# Edits to a minibinder against a Chloroflexota DUF192 protein

The target is a DUF192 domain-containing protein from Chloroflexota.

Target sequence: MGDECKPVKYIRIVNQTNQAPAPILAKYCQSFFCQLRGLMFTKSLPEDRGLLLVQNSDSKVNSSIHMMFMRLDLAVFWINSEYTVVDLVLAHRWKLVYFPKSAAKYVLETGISHINDFNIGDKVKFL

Starting binder: NEEEDEEELMKLLEKMSDEEFAAFKKLAEKVIKLKYGEAKAEAFKKVSGESRSTVLLALRFLMQ

Folding the sequences together gives this model.
């Protein structure tokens, strides 16, 4: 038995700077396979749901995302190791790759209705 | 977990058309080159002409 088998992990992402938005329940997506698959072929997300891509450290390159086989546009937030939002974009299906303008450890992908839930400089908390 | 994540990806690979799978292999190679370097990308390229299950096994081996 090499690796420990565990259920799919979800985490709540809360805006600490502005508590008006509802928390986002995001799948904790750390493995290469999870990050490569992403949200491929997903037609819709349940309300207040998302995917959290988790890197080993702050990086522009490692926190880049792909949109291959995407069936919806996404609100994307880059969060550094200090839990600060450092970049955001409305990611469209027609553009294959997005890079953050600042190094990030976490990438939150969620529905476009959430594009205003976080702003650059906001602090977030994972519960 | 990694095992569950691998199984979910395999399910998608099995449902892809041949054209979609070809595009997936190009994406995987690009991601590997960008995030893990040229040597691993070249190794993946050499096995990417194989079956879908073999390509997934190659990804598992290369990404350990």

All structures and binding effects described here are predicted by computation, not measured in a laboratory.

## Y36K

Y36K, in binder helix 2, is predicted to bind far worse than the starting design. The tyrosine rests against target F32, whereas the lysine finds no lasting partner. Binder F24, V31 and I32 also lose their respective contacts with target M40, L36 and F32, suggesting that the ring supports a wider hydrophobic patch that a flexible, charged side chain cannot hold together.

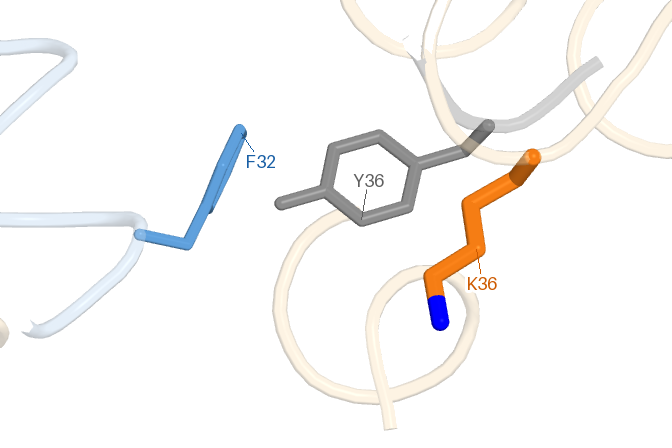
Y36K beside target F32, with the old side chain in gray, the new one in orange and the target in blue. Here and below, any dashes link polar atoms that lie close in one sampled model; a bond that most other predictions lack is treated as absent in the text.

## E2L + E4R

E2L + E4R, both in helix 1, reduces predicted binding relative to the starting design. Binder position 2 shifts from target S31 to F33. The new arginine, replacing an unengaged glutamate, hydrogen-bonds to the backbone of target K6 and touches V8. Meanwhile, binder D5 loses its salt bridge to target K27 and its contact with F33, which may outweigh the additions.

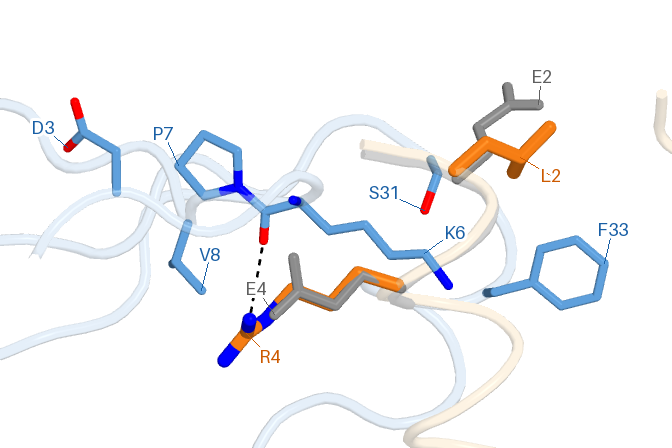
E2L + E4R with nearby target residues, including K6, V8, S31 and F33.

## I32L

I32L, in helix 2, improves predicted binding and is carried forward as the running best. Both side chains lie against target F32, so the contacts alone do not explain the gain. Leucine branches farther from the backbone and generally suits helices better, and it may also fit the aromatic ring more comfortably.

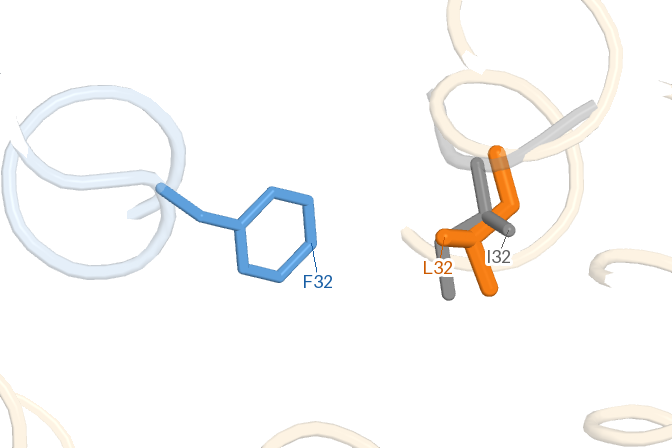
I32L next to target F32.

## L27F

The helix 2 variant L27F scores far below the running best. The phenylalanine keeps the leucine's contacts with target L36, H66 and M68 and adds M40. However, binder E2 separates from target S31, and binder A23 from target F69. The larger, rigid ring may fit this site only by shifting the binder.

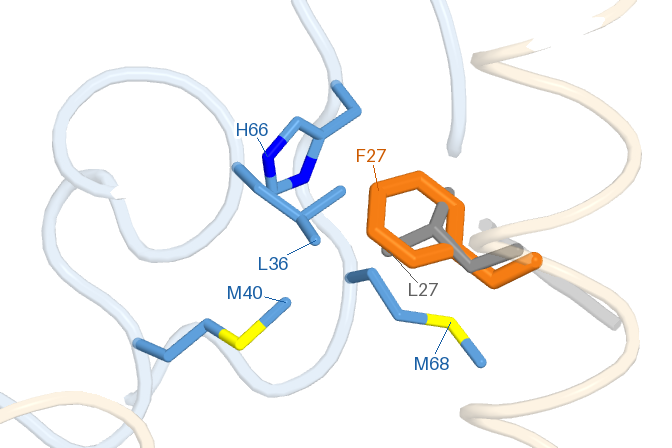
L27F among target L36, M40, H66 and M68.

## E8L

E8L, in helix 1, gives a predicted loss against the running best. The glutamate lies along target R37 and forms a salt bridge with it. Leucine preserves the packing but cannot pair with the positive charge, which suggests that the acidic group is useful here.

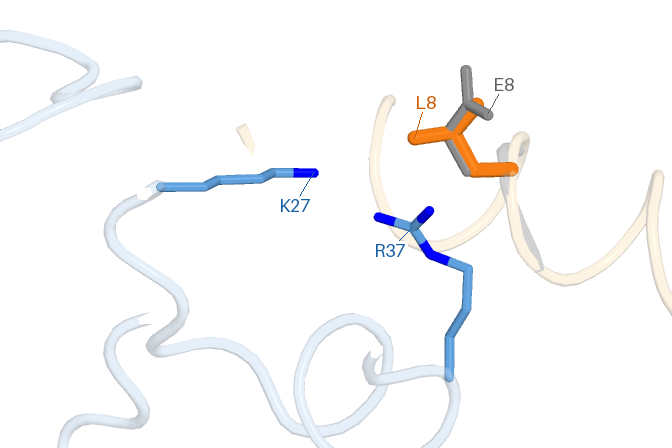
E8L with target K27 and R37.

## A23I + A28R

A23I + A28R, both in helix 2, is predicted to destabilize the complex greatly. In the running best, binder A23 contacts target F69, and binder A28 only grazes target L36. The variant cannot be placed reliably on the target, so its contacts are unknown. A β-branched isoleucine or a long, charged arginine might be hard to accommodate where alanine fits, but neither is tested alone.

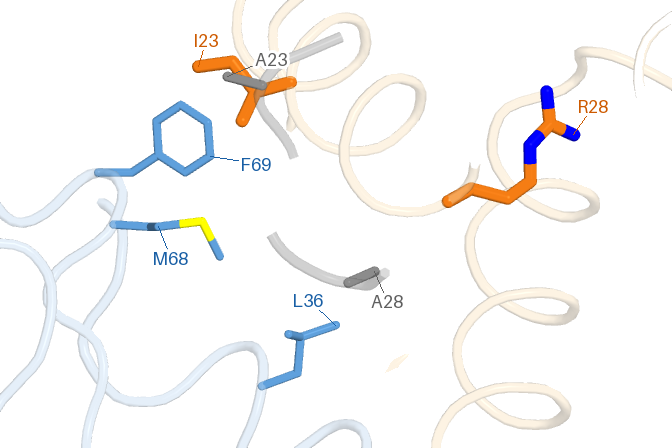
A23I + A28R with target L36, M68 and F69.

## E20V

With E20V in helix 2, predicted binding is reduced. The glutamate spans target F41 and F69, while the shorter valine reaches only F69. Binder F24 gains a contact with target F69, but binder M16 loses its own, and binder E8 and L9 no longer rest on target R37. Reach appears to matter more than hydrophobicity at this position.

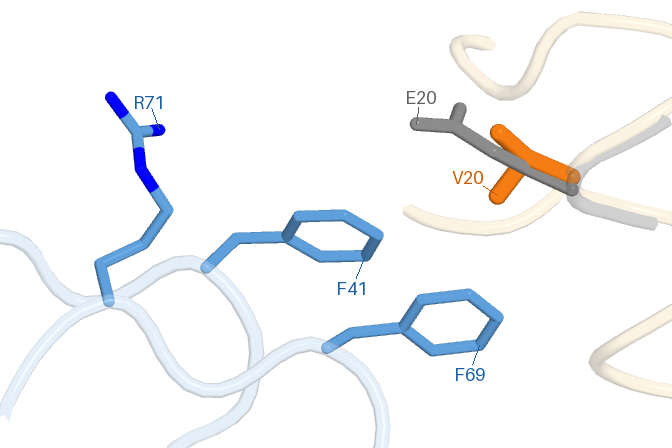
E20V near target F41, F69 and R71.

## A23M + K30F

A23M + K30F, both in helix 2, is predicted to bind better, and the pair joins I32L in the running best. The methionine retains the alanine's contact with target F69 and extends to W94. The phenylalanine settles against target L96 and V97, where the lysine has no consistent partner. Binder F24 and L27 also pick up target F69. Broader burial of nonpolar surface probably accounts for the gain, although the share of each edit is unknown.

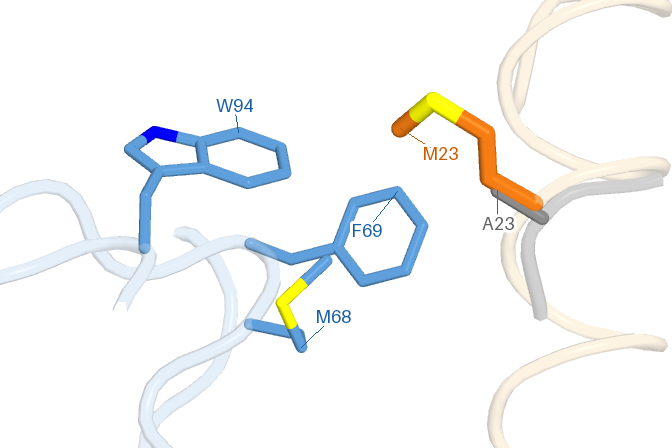
A23M with target M68, F69 and W94.

## E8R + L56S

E8R + L56S, in helices 1 and 4 respectively, scores below the new running best. Binder position 8 gives up its contact with target R37 and brings a positive charge close to target K27. At position 56, the small, polar serine keeps little of the leucine's packing against target F33. Charge repulsion and lost hydrophobic contact are both plausible causes. Binder L27 also moves off target L36.

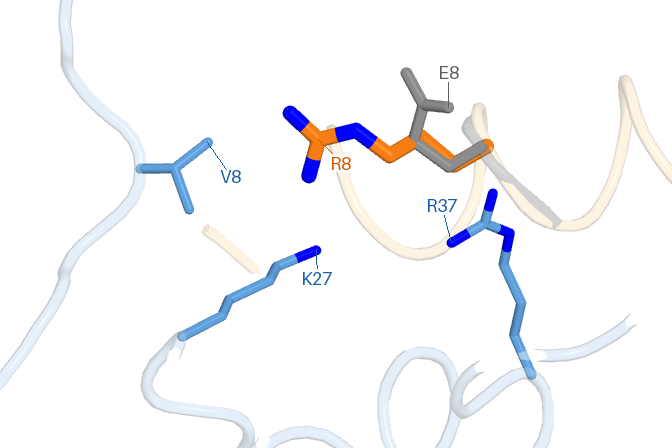
E8R near target V8, K27 and R37.

## E6A + K35G

E6A + K35G, in helices 1 and 2, produces a large predicted loss. The alanine still contacts target F33, as the glutamate does. Binder K35, however, lies against target N62 and hydrogen-bonds to the backbone of N62 and S64, while glycine has no side chain to do so and scarcely meets N62.

Elsewhere, binder E8 trades target R37 for a salt bridge with K27, and binder M23 and F24 lose target W94 and F69, respectively. The missing hydrogen bonds are a likely cause, perhaps compounded by glycine's tendency to loosen helices.

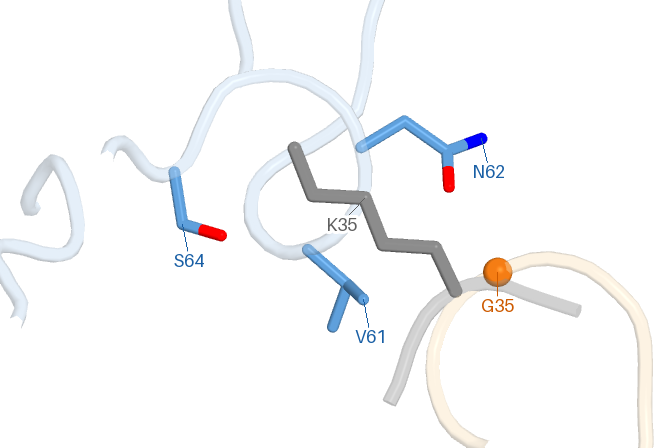
K35G beside target V61, N62 and S64.

## E2V + E6Q

E2V + E6Q, both in helix 1, leaves predicted binding essentially unchanged and is not carried forward. Binder position 2 exchanges target S31 for F33, and the glutamine at position 6 maintains the glutamate's contact with that same ring. Neither negative charge seems essential.

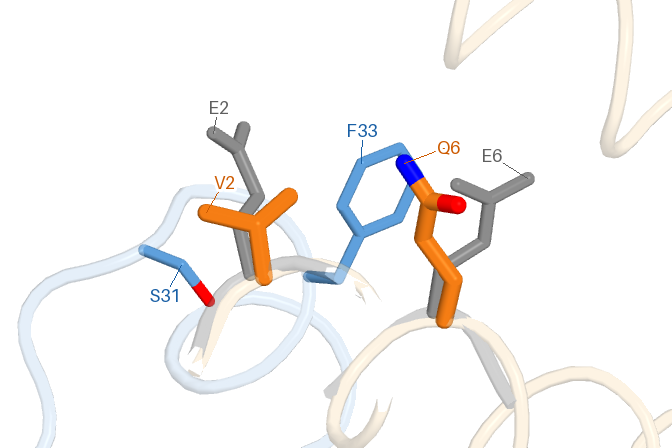
E2V + E6Q with target S31 and F33.

## D5M + E20P

D5M + E20P, in helices 1 and 2, is predicted to bind much worse than the running best. Before the edits, binder D5 hydrogen-bonds to target S31 and touches F33 and C34, while binder E20 lies across target F41 and F69. The variant's modelled position is too uncertain to assign new contacts. Methionine lacks the aspartate's hydrogen-bonding carboxylate and proline can distort a helix, so either edit could be responsible.

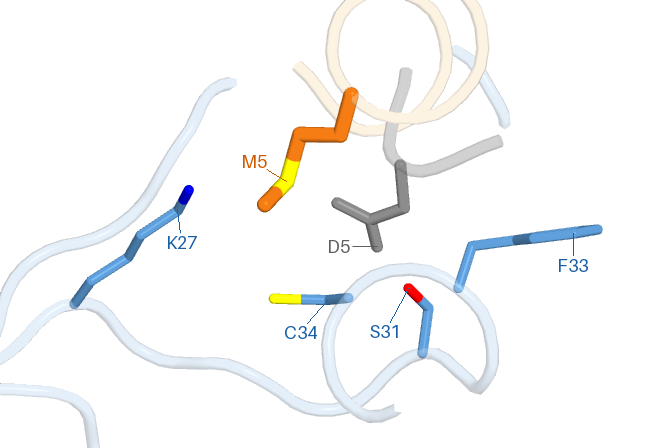
D5M with target K27, S31, F33 and C34.

## E6L + E8Y

Predicted binding is reduced by E6L + E8Y, both in helix 1. The leucine still meets target F33 and the tyrosine still meets target R37, but binder E20 loses target F41. The edited residues' contacts offer no clear explanation. As with E8L and E8R, though, the variant removes a negative charge near target K27 and R37, consistent with a preference for an acid at binder position 8.

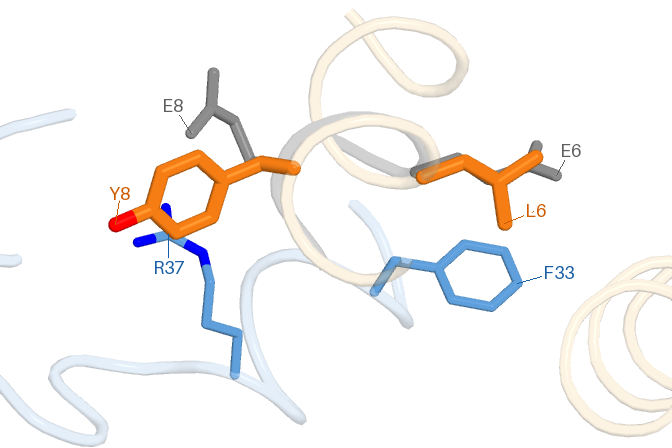
E6L + E8Y beside target F33 and R37.

## M10K

M10K, in helix 1, scores about level with the running best and is not retained. Neither side chain makes a persistent contact with the target, which probably explains the tolerance. Binder L27 loses its contact with target L36 at no apparent cost, so the same loss is unlikely by itself to explain the result for E8R + L56S.

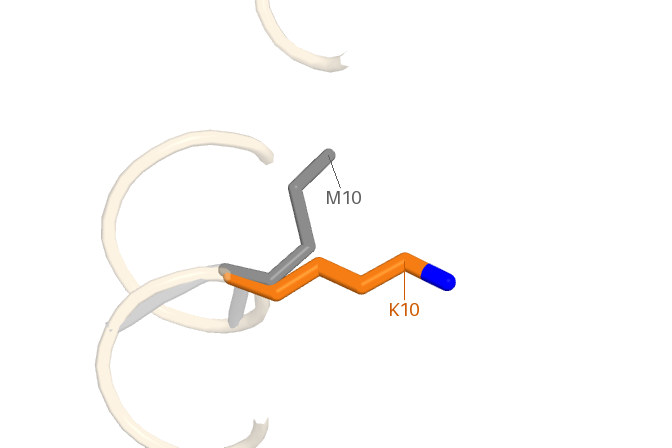
M10K, with no target residue near enough to be shown.

## E2K

With E2K, near the start of helix 1, predicted binding is about unchanged, and the running best stands. The glutamate rests against target S31, whereas the lysine only brushes it. Tolerance of a charge reversal, together with the E2V + E6Q result, suggests that binder position 2 contributes little.

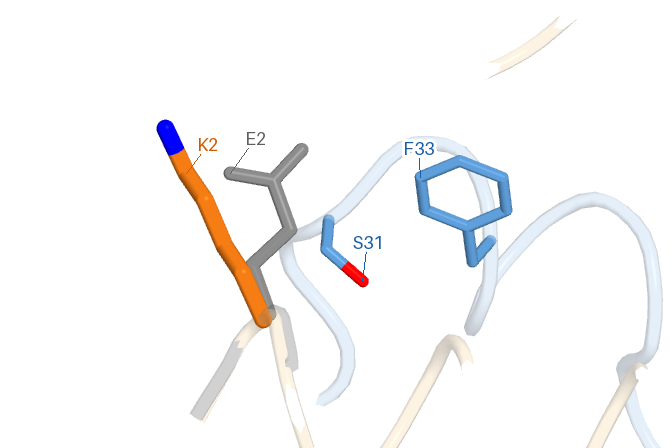
E2K near target S31 and F33.

## L12V + Y36D

L12V + Y36D, in helices 1 and 2, is predicted to destabilize the complex severely. The valine keeps the leucine's partners, target R37, M40 and F41, but the aspartate hardly reaches target F32, on which the tyrosine rests. Binder D5, M23 and L27 also lose target F33, W94 and F69, respectively. The resemblance to Y36K points to replacement of the ring by a charged group, though the smaller valine may contribute.

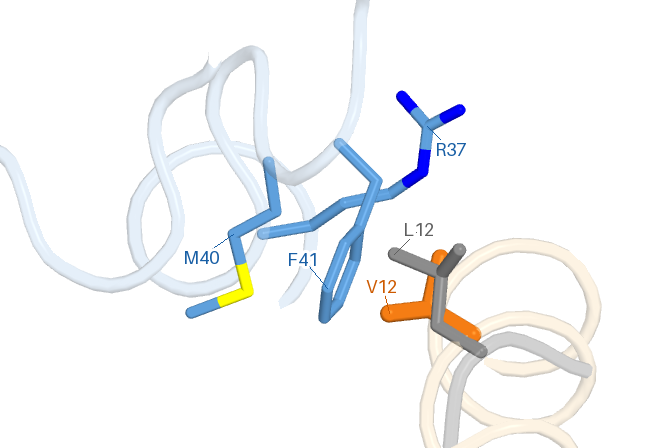
L12V among target R37, M40 and F41.

## E20D + K35I

E20D + K35I, both in helix 2, scores far below the running best. The shorter aspartate keeps target F69 but loses F41, just as valine does at this position. The isoleucine cannot make the lysine's hydrogen bonds to the backbone of target N62 and S64, and is left in marginal contact with N62.

Binder E8 again switches from target R37 to K27, and binder M23 and L27 lose target W94 and F69. New contacts from binder V31 and M63 to target F32 and F33 do not compensate. Both variants lacking K35 show large predicted losses, which implicates its hydrogen bonds, although each carries a second edit.

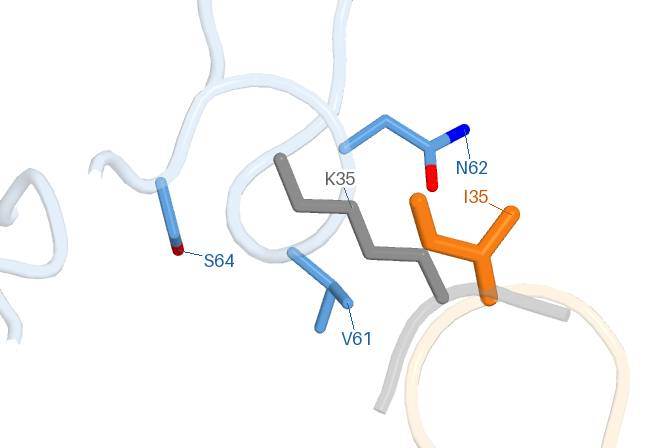
K35I beside target V61, N62 and S64.

## Final design: A23M + K30F + I32L

The best design overall carries A23M + K30F + I32L, all in helix 2. It is predicted to bind far better than the starting design, and its interface is modelled with confidence.

Final binder: NEEEDEEELMKLLEKMSDEEFAMFKKLAEFVLKLKYGEAKAEAFKKVSGESRSTVLLALRFLMQ

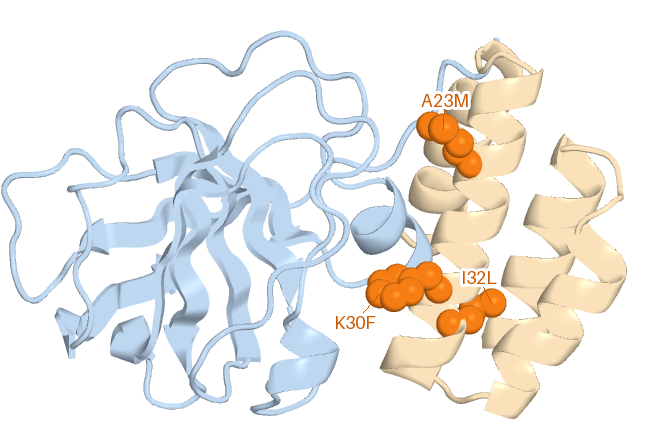
The whole final complex, with the target in pale blue, the binder in pale orange and the side chains from A23M + K30F + I32L as orange spheres.

## What the target wants from a binder

The predictions favor a broad hydrophobic face centered on binder helix 2. Binder L32 and Y36, with L56, L59 and M63 from helix 4, cover target F32 and F33. Binder L12, M16, F24, L27 and V31 line the surface around target L36, M40, F41 and F69, and binder L34 meets target V61 and F99. Leucine is preferred to isoleucine at binder position 32. Methionine at 23 and phenylalanine at 30, favored as a pair, extend the face to target W94, L96 and V97.

The predictions also favor keeping particular polar side chains on the binder: lysine at 35 for the backbone of target N62 and S64, glutamate at 8 beside target R37, and glutamate at 20, long enough to span target F41 and F69. Aspartate at 5, hydrogen-bonded to target S31, may belong with them on weaker evidence. Binder positions 2 and 10 appear tolerant.

The binder edits to avoid, by these predictions, are a charged residue in place of Y36, a bulky ring at 27, a shorter side chain at 20, and removal of the acid at 8 or the lysine at 35. A23I + A28R and D5M + E20P are strongly disfavored as pairs. Added hydrophobic bulk seems to help where it reaches uncovered nonpolar surface, but not where it crowds a filled site or displaces a useful polar interaction.